# Reading the interface between a minibinder and GreA

The target is transcription elongation factor GreA from candidate phyla bacteria.

Target sequence: MEKYFTKEGLEKLKAELNYLRKVKQKEIAQAINKAAAFGDLSENAAYHQAKEELAFLRGRLAELEKIIANAQVIEPHSSDHSVITLGSKIEIEQSGKKEKFQIVLPAEADLAAGKISSQSPLGKALLGKKAGEKIEIDAPKGKICWKIIKVS

Starting binder sequence: PSDEELVMEVLEKAVPMVAILSPEAKGKYENVSVNDLIQYVKYLYKKAEDPKRKKILRMAIRILRKLQ

Co-folded model of the target and the binder:
Amino acid sequence: MEKYFTKEGLEKLKAELNYLRKVKQKEIAQAINKAAAFGDLSENAAYHQAKEELAFLRGRLAELEKIIANAQVIEPHSSDHSVITLGSKIEIEQSGKKEKFQIVLPAEADLAAGKISSQSPLGKALLGKKAGEKIEIDAPKGKICWKIIKVS
Amino acid sequence: PSDEELVMEVLEKAVPMVAILSPEAKGKYENVSVNDLIQYVKYLYKKAEDPKRKKILRMAIRILRKLQ
């Protein structure tokens, strides 16, 4: 179970928790109460289905509450934007082509959004570096070199 | 160059990048997944401003999706 989140990642979990508490749990409880008002519940498939959904929902709520209660927000940003740390947004350049990424925890990786894992080969090579530095990463066809243009 | 040649160039350049961007690939081309390639080309698509380049990137995504 992960303890470390970006602010954005934790807000997403809190939004899911809030939705499940205020909307979904209430909807399921209302369905159970409506079914109970019509008599014999032992043979009522809709009542039993709603009870099963409620049990699953309560399990998910407990899990989210525990995750959020134990979560530690990583605030890697300091007044000095020159050093790459977890959460840093970086711009790198190779042969005139620029790439923009944000270094995040493995669970927060989203390559389509430009969020790269701190555990990826590139993420590892960037951590601890500063703007203006060059990095090299070994690849099957030789070393790939980048220059760090900007850290924010 | 033809559209097909440009698509192949995108895919050829994407493999080395995904190898170092994906922790599962660990810098090895044989470990690059089609899904990670799709995600990287989507990143390029979001960054691109030129309509011709966006067209080429969409074509690359379609080819990769057929390989899933």

All structures and outcomes here are computed predictions rather than measurements, and real binding may differ.

## Two helices and the loop between them

Step 1. What happens when the starting binder receives Y29P/K47R, one substitution in a loop and one in helix 2?

Prediction: The modelled interface improves. Binder Y29 lies against target P140 and K141, whereas proline keeps only P140. Binder K47 forms a salt bridge with target E99 and a hydrogen bond to the K98 backbone; arginine gives up both and rests against target K100, despite their like charges. Elsewhere, binder M17 gains contact with target F101. That nonpolar packing may help, as might a stiffer loop, but the contacts do not clearly explain the gain. This variant becomes the template, the design on which further substitutions are made and judged.

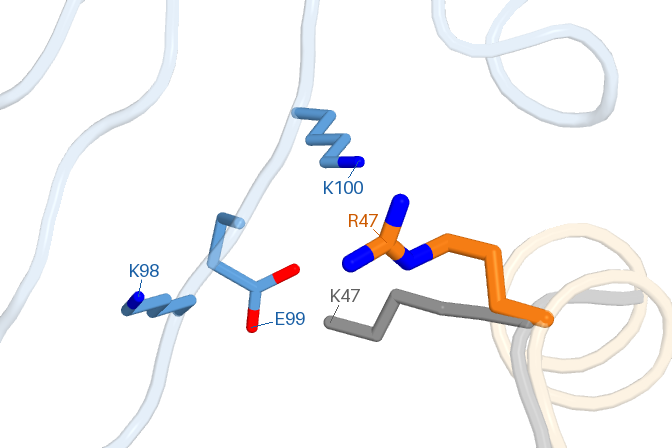
K47R beside target K98, E99 and K100, with the old side chain gray, the new one orange and target residues blue. Here and below, any dashes link polar atoms that lie close in one sampled model; some don't hold up in repeat predictions, and the text doesn't count them.

Step 2. How does helix 2 respond to Q39I/Y43A/R47M?

Prediction: A large loss is predicted, and the template stays. In the template, binder Q39 touches target L111 and A112, and binder R47 touches target K100. Binder Y43 hydrogen-bonds to target E99 and the K100 backbone while fitting against F101, A112 and G114. Alanine has neither ring nor hydroxyl, a plausible cause, although the variant cannot be placed reliably enough to read its contacts.

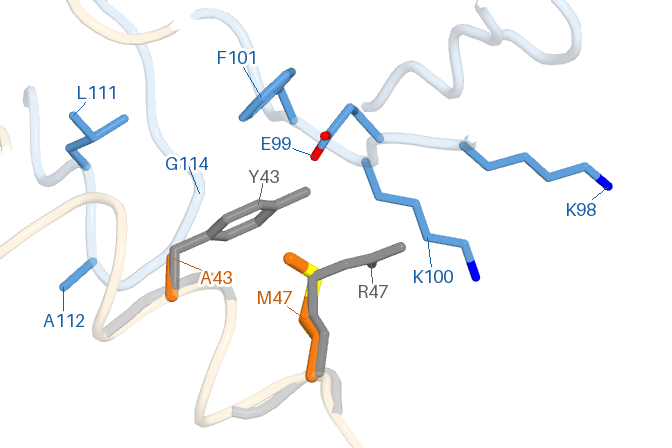
Y43A/R47M overlaid on the template's pose, near target E99, K100, F101 and A112.

Step 3. What follows from I20K/L21R in helix 1?

Prediction: The pair is expected to reduce affinity sharply and is not kept. Binder I20 nestles against target L122, I137 and W146, and binder L21 against target F101, L111, I116 and L122. No dependable binding geometry emerges for the variant. Burying charges among such hydrophobic partners costs them their water without offering a countercharge, which probably explains the loss.

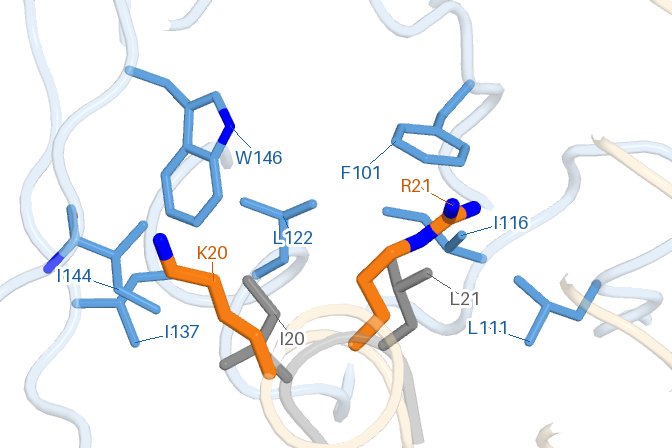
I20K/L21R overlaid on the template's pose, among target F101, L111, L122, I137 and W146.

Step 4. Where does A19R/Y43S/R47K lead?

Prediction: The set is predicted to be strongly deleterious, so the template stands. Binder A19 only grazes target P121, and R47K restores the starting lysine. Serine keeps a hydroxyl at binder position 43, but is probably too short to reach target E99 and K100 as tyrosine does. With the variant's placement uncertain, a cost from the bulky R19 is also possible.

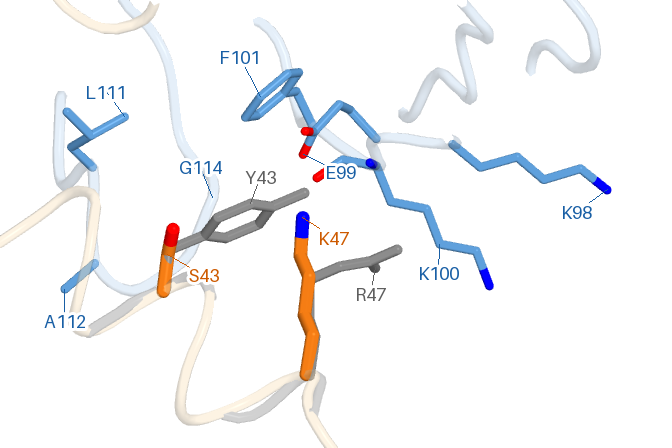
Y43S/R47K superimposed on the template, with target K98, E99, K100 and F101.

Step 5. What about S22D/Q39Y/Y43W, a loop charge together with larger side chains on helix 2?

Prediction: This is predicted to destabilize the complex greatly and is set aside. Binder S22 lightly brushes target S120 and P121, while binder Q39 and Y43 share target A112. The new contacts are unresolved. Two large rings could crowd that shared surface, and tryptophan, though aromatic, cannot reproduce the hydrogen-bonding geometry of tyrosine.

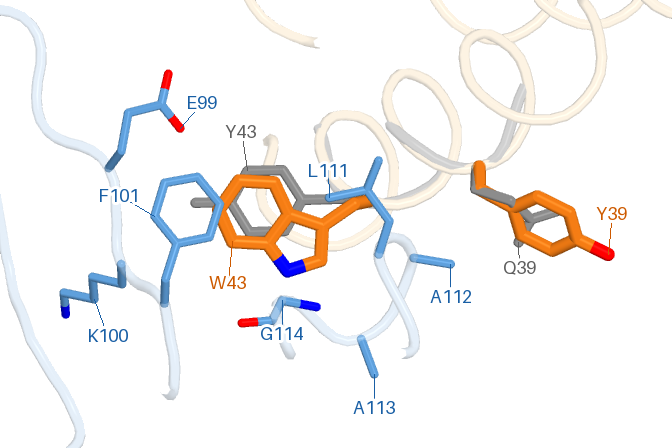
Q39Y/Y43W superimposed on the template, with target E99, F101, L111 and A112.

## Around target I137 and W146

Step 6. How do the nonpolar substitutions A19F/I20M fare in helix 1?

Prediction: The modelled interface deteriorates markedly, and the template is retained. Binder F19 reaches target A139 and P140, where alanine only skims P121. Binder M20 keeps the backbone hydrogen bond to target L122 and the contacts with I137 and W146, but trades packing against L122 for A139 and I144. Binder P23 also loses target Q119. New contacts need not be better ones: the original fit near target L122 may matter more, though neither substitution is tested alone.

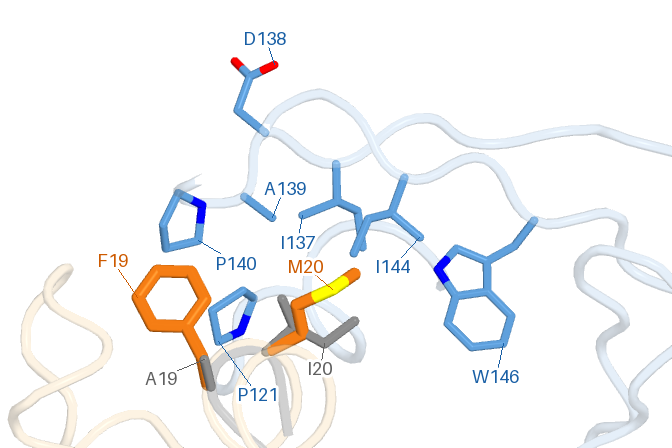
A19F/I20M with target P121, I137, A139, P140, I144 and W146.

Step 7. What is the effect of I20Y/P23N/Y40R, spread over both helices and the loop?

Prediction: Expected affinity falls steeply, and the variant is dropped. Besides the hydrophobic contacts of binder I20, this step puts at stake binder P23, which lies along target S117, Q119 and S120, and binder Y40, which hydrogen-bonds to target E99 and touches L111. Arginine could in principle pair with that glutamate, but no trustworthy arrangement shows it. An oversized residue at 20 or a looser loop could each contribute.

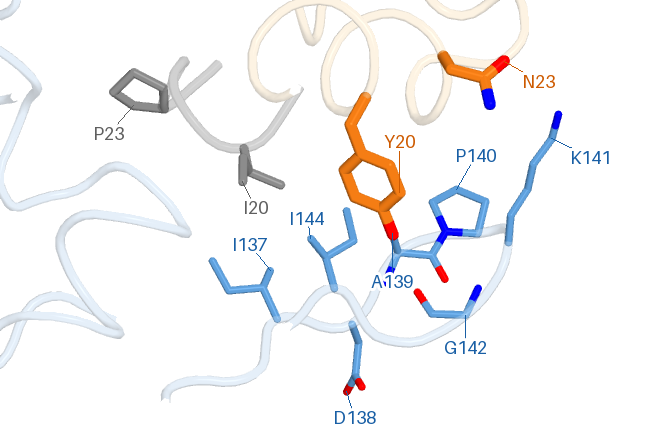
I20Y/P23N placed on the template's pose, near target I137, A139, P140 and I144.

Step 8. Which way does I20V/G27N/Y43S move the design?

Prediction: The result is a large predicted loss, leaving the template unchanged. Valine preserves the branching of binder I20 but offers one carbon less to target L122, I137 and W146. Binder G27, in the loop, has only glancing contact with target P121 and P140. The variant's contacts are uncertain, and because Y43S again removes the tyrosine ring, valine cannot be judged separately.

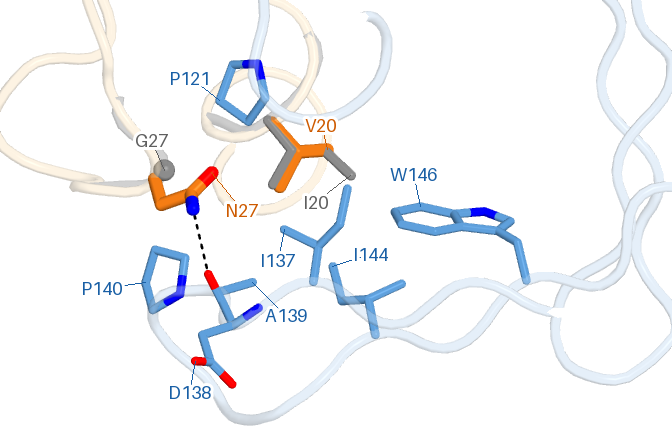
I20V/G27N with target P121, I137, P140 and W146.

Step 9. What if I20Y/Q39W adds an aromatic ring to each of the two helices?

Prediction: The combination is predicted to be highly deleterious and goes no further. The binder finds no well-defined position, even with its Y43 intact. Tyrosine may fit poorly where isoleucine meets target I137 and W146, and tryptophan may be too large where glutamine meets target L111 and A112. Hydrophobic surfaces select for shape as well as greasiness.

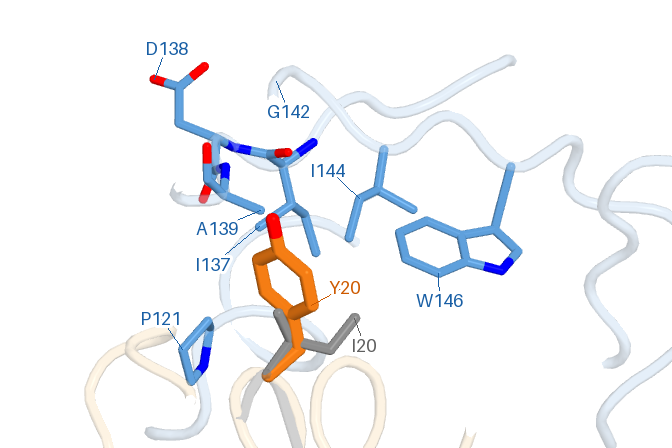
I20Y placed on the template's pose, beside target P121, I137, I144 and W146.

## From target E99 to L122

Step 10. How does Q39D/Y43W, confined to helix 2, compare with the template?

Prediction: It is predicted to destabilize the complex severely and is not adopted. Without a reliable model of the bound variant, the reasons are inferred. Aspartate would bring a charge to nonpolar target L111 and A112, where glutamine is neutral, and tryptophan lacks the hydroxyl that binder Y43 offers to target E99 and the K100 backbone.

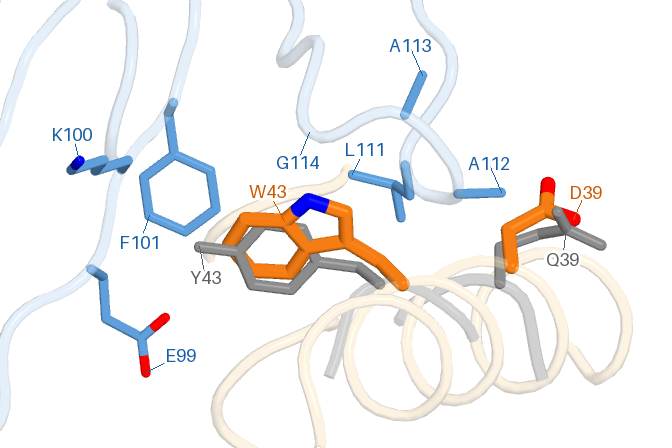
Q39D/Y43W with target E99, K100, F101, L111 and A112.

Step 11. What do the polar substitutions I20N/Y43D bring?

Prediction: They bring a major predicted loss, and the template carries on. Asparagine is close to isoleucine in size, but its amide would be poorly satisfied against target L122, I137 and W146. Aspartate at binder position 43 would replace a hydrogen-bond donor to target E99 with a like charge. Both explanations are tentative, since the variant's docking is unclear.

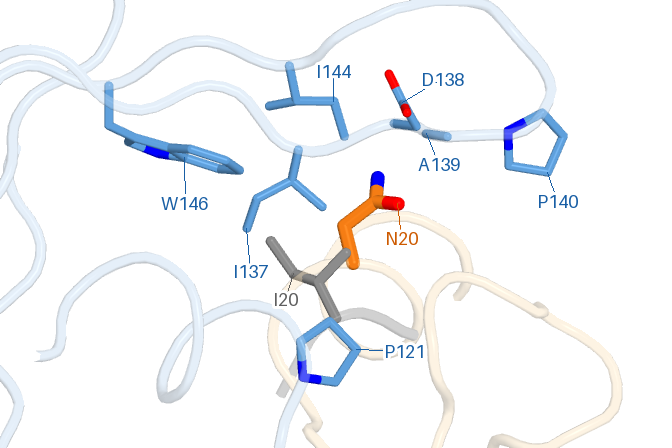
I20N overlaid on the template's pose, near target P121, I137 and W146.

Step 12. And if helix 1 carries mixed charges, as in M17R/I20E/L21R?

Prediction: This is expected to reduce affinity greatly and is discarded. Binder M17 rests against target E99, F101 and W146, forming a nonpolar face with binder I20 and L21. No convincing complex is obtained once all three are charged. Any attraction between binder R17 and target E99 presumably cannot repay the lost hydrophobic burial.

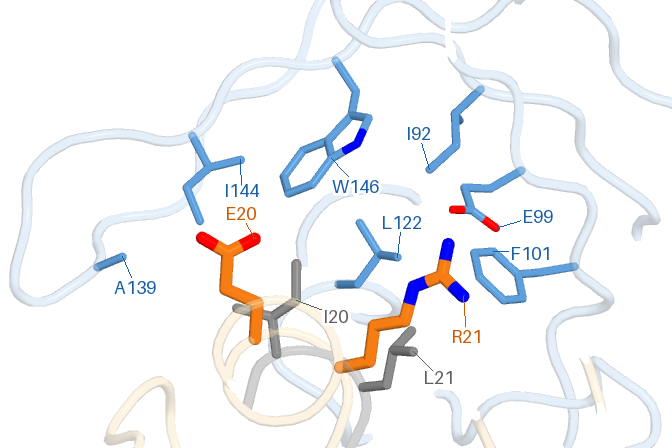
I20E/L21R superimposed on the template, among target E99, F101, L122 and W146.

Step 13. What comes of the all-aliphatic set I20L/Q39L/Y43I?

Prediction: The modelled interface deteriorates badly, so the template remains. Leucine has the volume of binder I20 but branches differently, which could alter the fit against target L122 and I137. On helix 2, leucine might suit target L111, but isoleucine cannot make the side-chain hydrogen bonds of binder Y43. The new contacts are too uncertain to separate these effects.

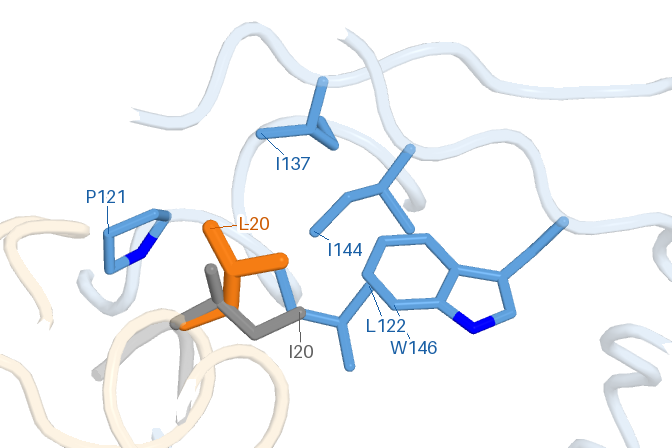
I20L with target P121, L122, I137, I144 and W146.

Step 14. How does the complex take L21F/Q39E?

Prediction: The pair is predicted to be strongly deleterious and is left behind. Binder I20 and Y43 are both present, yet no credible binding mode is found. Binder L21 sits among target F101, L111, I116 and L122, where a rigid phenyl ring may not fit. Alternatively, glutamate, though shaped like binder Q39, may pay for carrying a charge beside target L111 and A112.

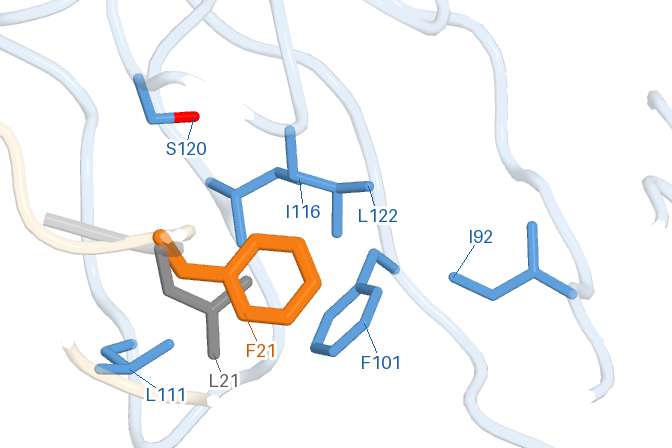
L21F placed on the template's pose, among target F101, L111, I116 and L122.

Step 15. What does M17V/Y40V do, with a valine on each of the two helices?

Prediction: A steep drop in affinity is expected, and neither valine is kept. Binder M17 stretches to target E99, F101 and W146, while binder Y40 links target E99 and L111. The variant's geometry is undetermined, but valine probably falls short of these partners. It also has no hydroxyl and favors helices less than methionine does.

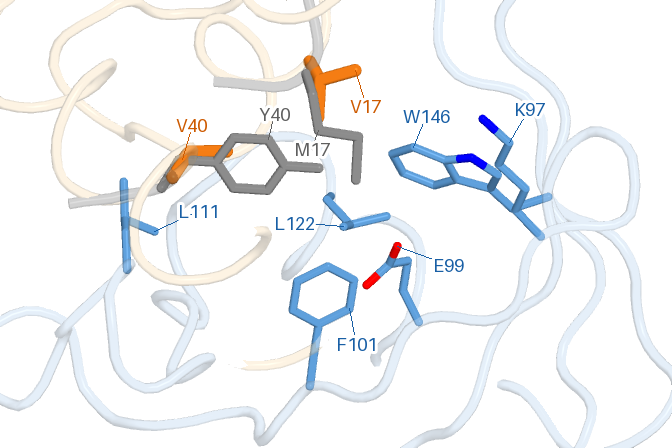
M17V/Y40V with target E99, F101, L111 and W146.

## The rim near target S120

Step 16. What results from S22V/E49K/I63V, two substitutions in loops and one in helix 3?

Prediction: The set is predicted to be beneficial and becomes the template. Binder V22 keeps serine's faint contacts with target S120 and P121 and also brushes L111. Binder positions 49 and 63 make no persistent target contact before or after. A little extra nonpolar contact may help, as may changes in the binder's charge or internal packing, but the contacts do not settle which.

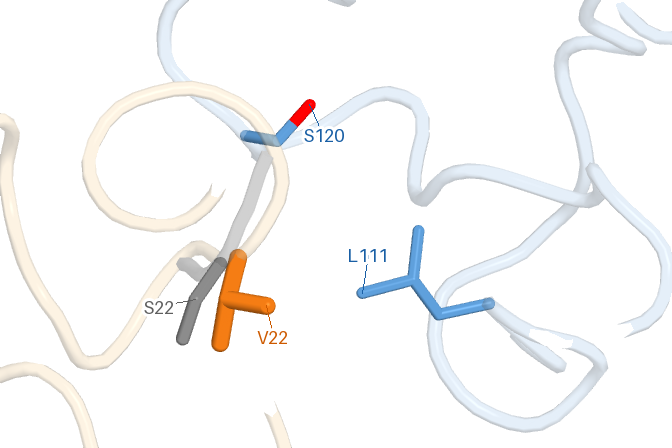
S22V beside target L111 and S120.

## The whole interface

The best design of the series carries S22V/Y29P/K47R/E49K/I63V, from steps 1 and 16. Its interface is modelled with confidence, and its predicted gain over the start is large.

Final binder sequence: PSDEELVMEVLEKAVPMVAILVPEAKGKPENVSVNDLIQYVKYLYKRAKDPKRKKILRMAIRVLRKLQ

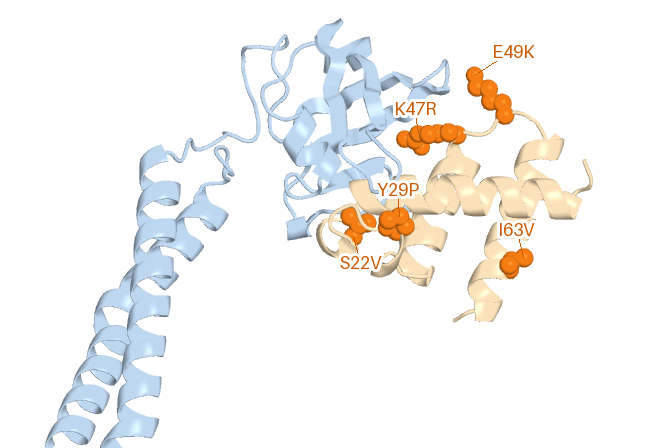
The whole final complex, with the target pale blue, the binder pale orange and side chains that differ from the start as orange spheres.

What, then, does this target want? On binder helix 1, the predictions favor nonpolar side chains of particular shapes: a long M17 against target F101 and W146, a branched I20 against target P121, I137 and W146, and L21 among target F101, L111, I116 and L122. Binder I20 also makes a backbone hydrogen bond with target L122.

On helix 2, they favor tyrosines at 40 and 43, which combine ring packing with hydrogen bonds to target E99 and, for Y43, the target K100 backbone. Neutral binder Q39 covers target L111 and A112, while binder K42 leans on that alanine and binder K46 hydrogen-bonds to its backbone. In the loop, binder P23 meets target S117, Q119 and S120, and binder P29 meets target P140.

The predictions disfavor combinations that put charge on the nonpolar face of helix 1, resize its side chains, or replace Q39 or either tyrosine. Because every step changes several residues, these are patterns rather than verdicts on single substitutions. The favored designs keep the central contacts intact and vary at the rim and beyond.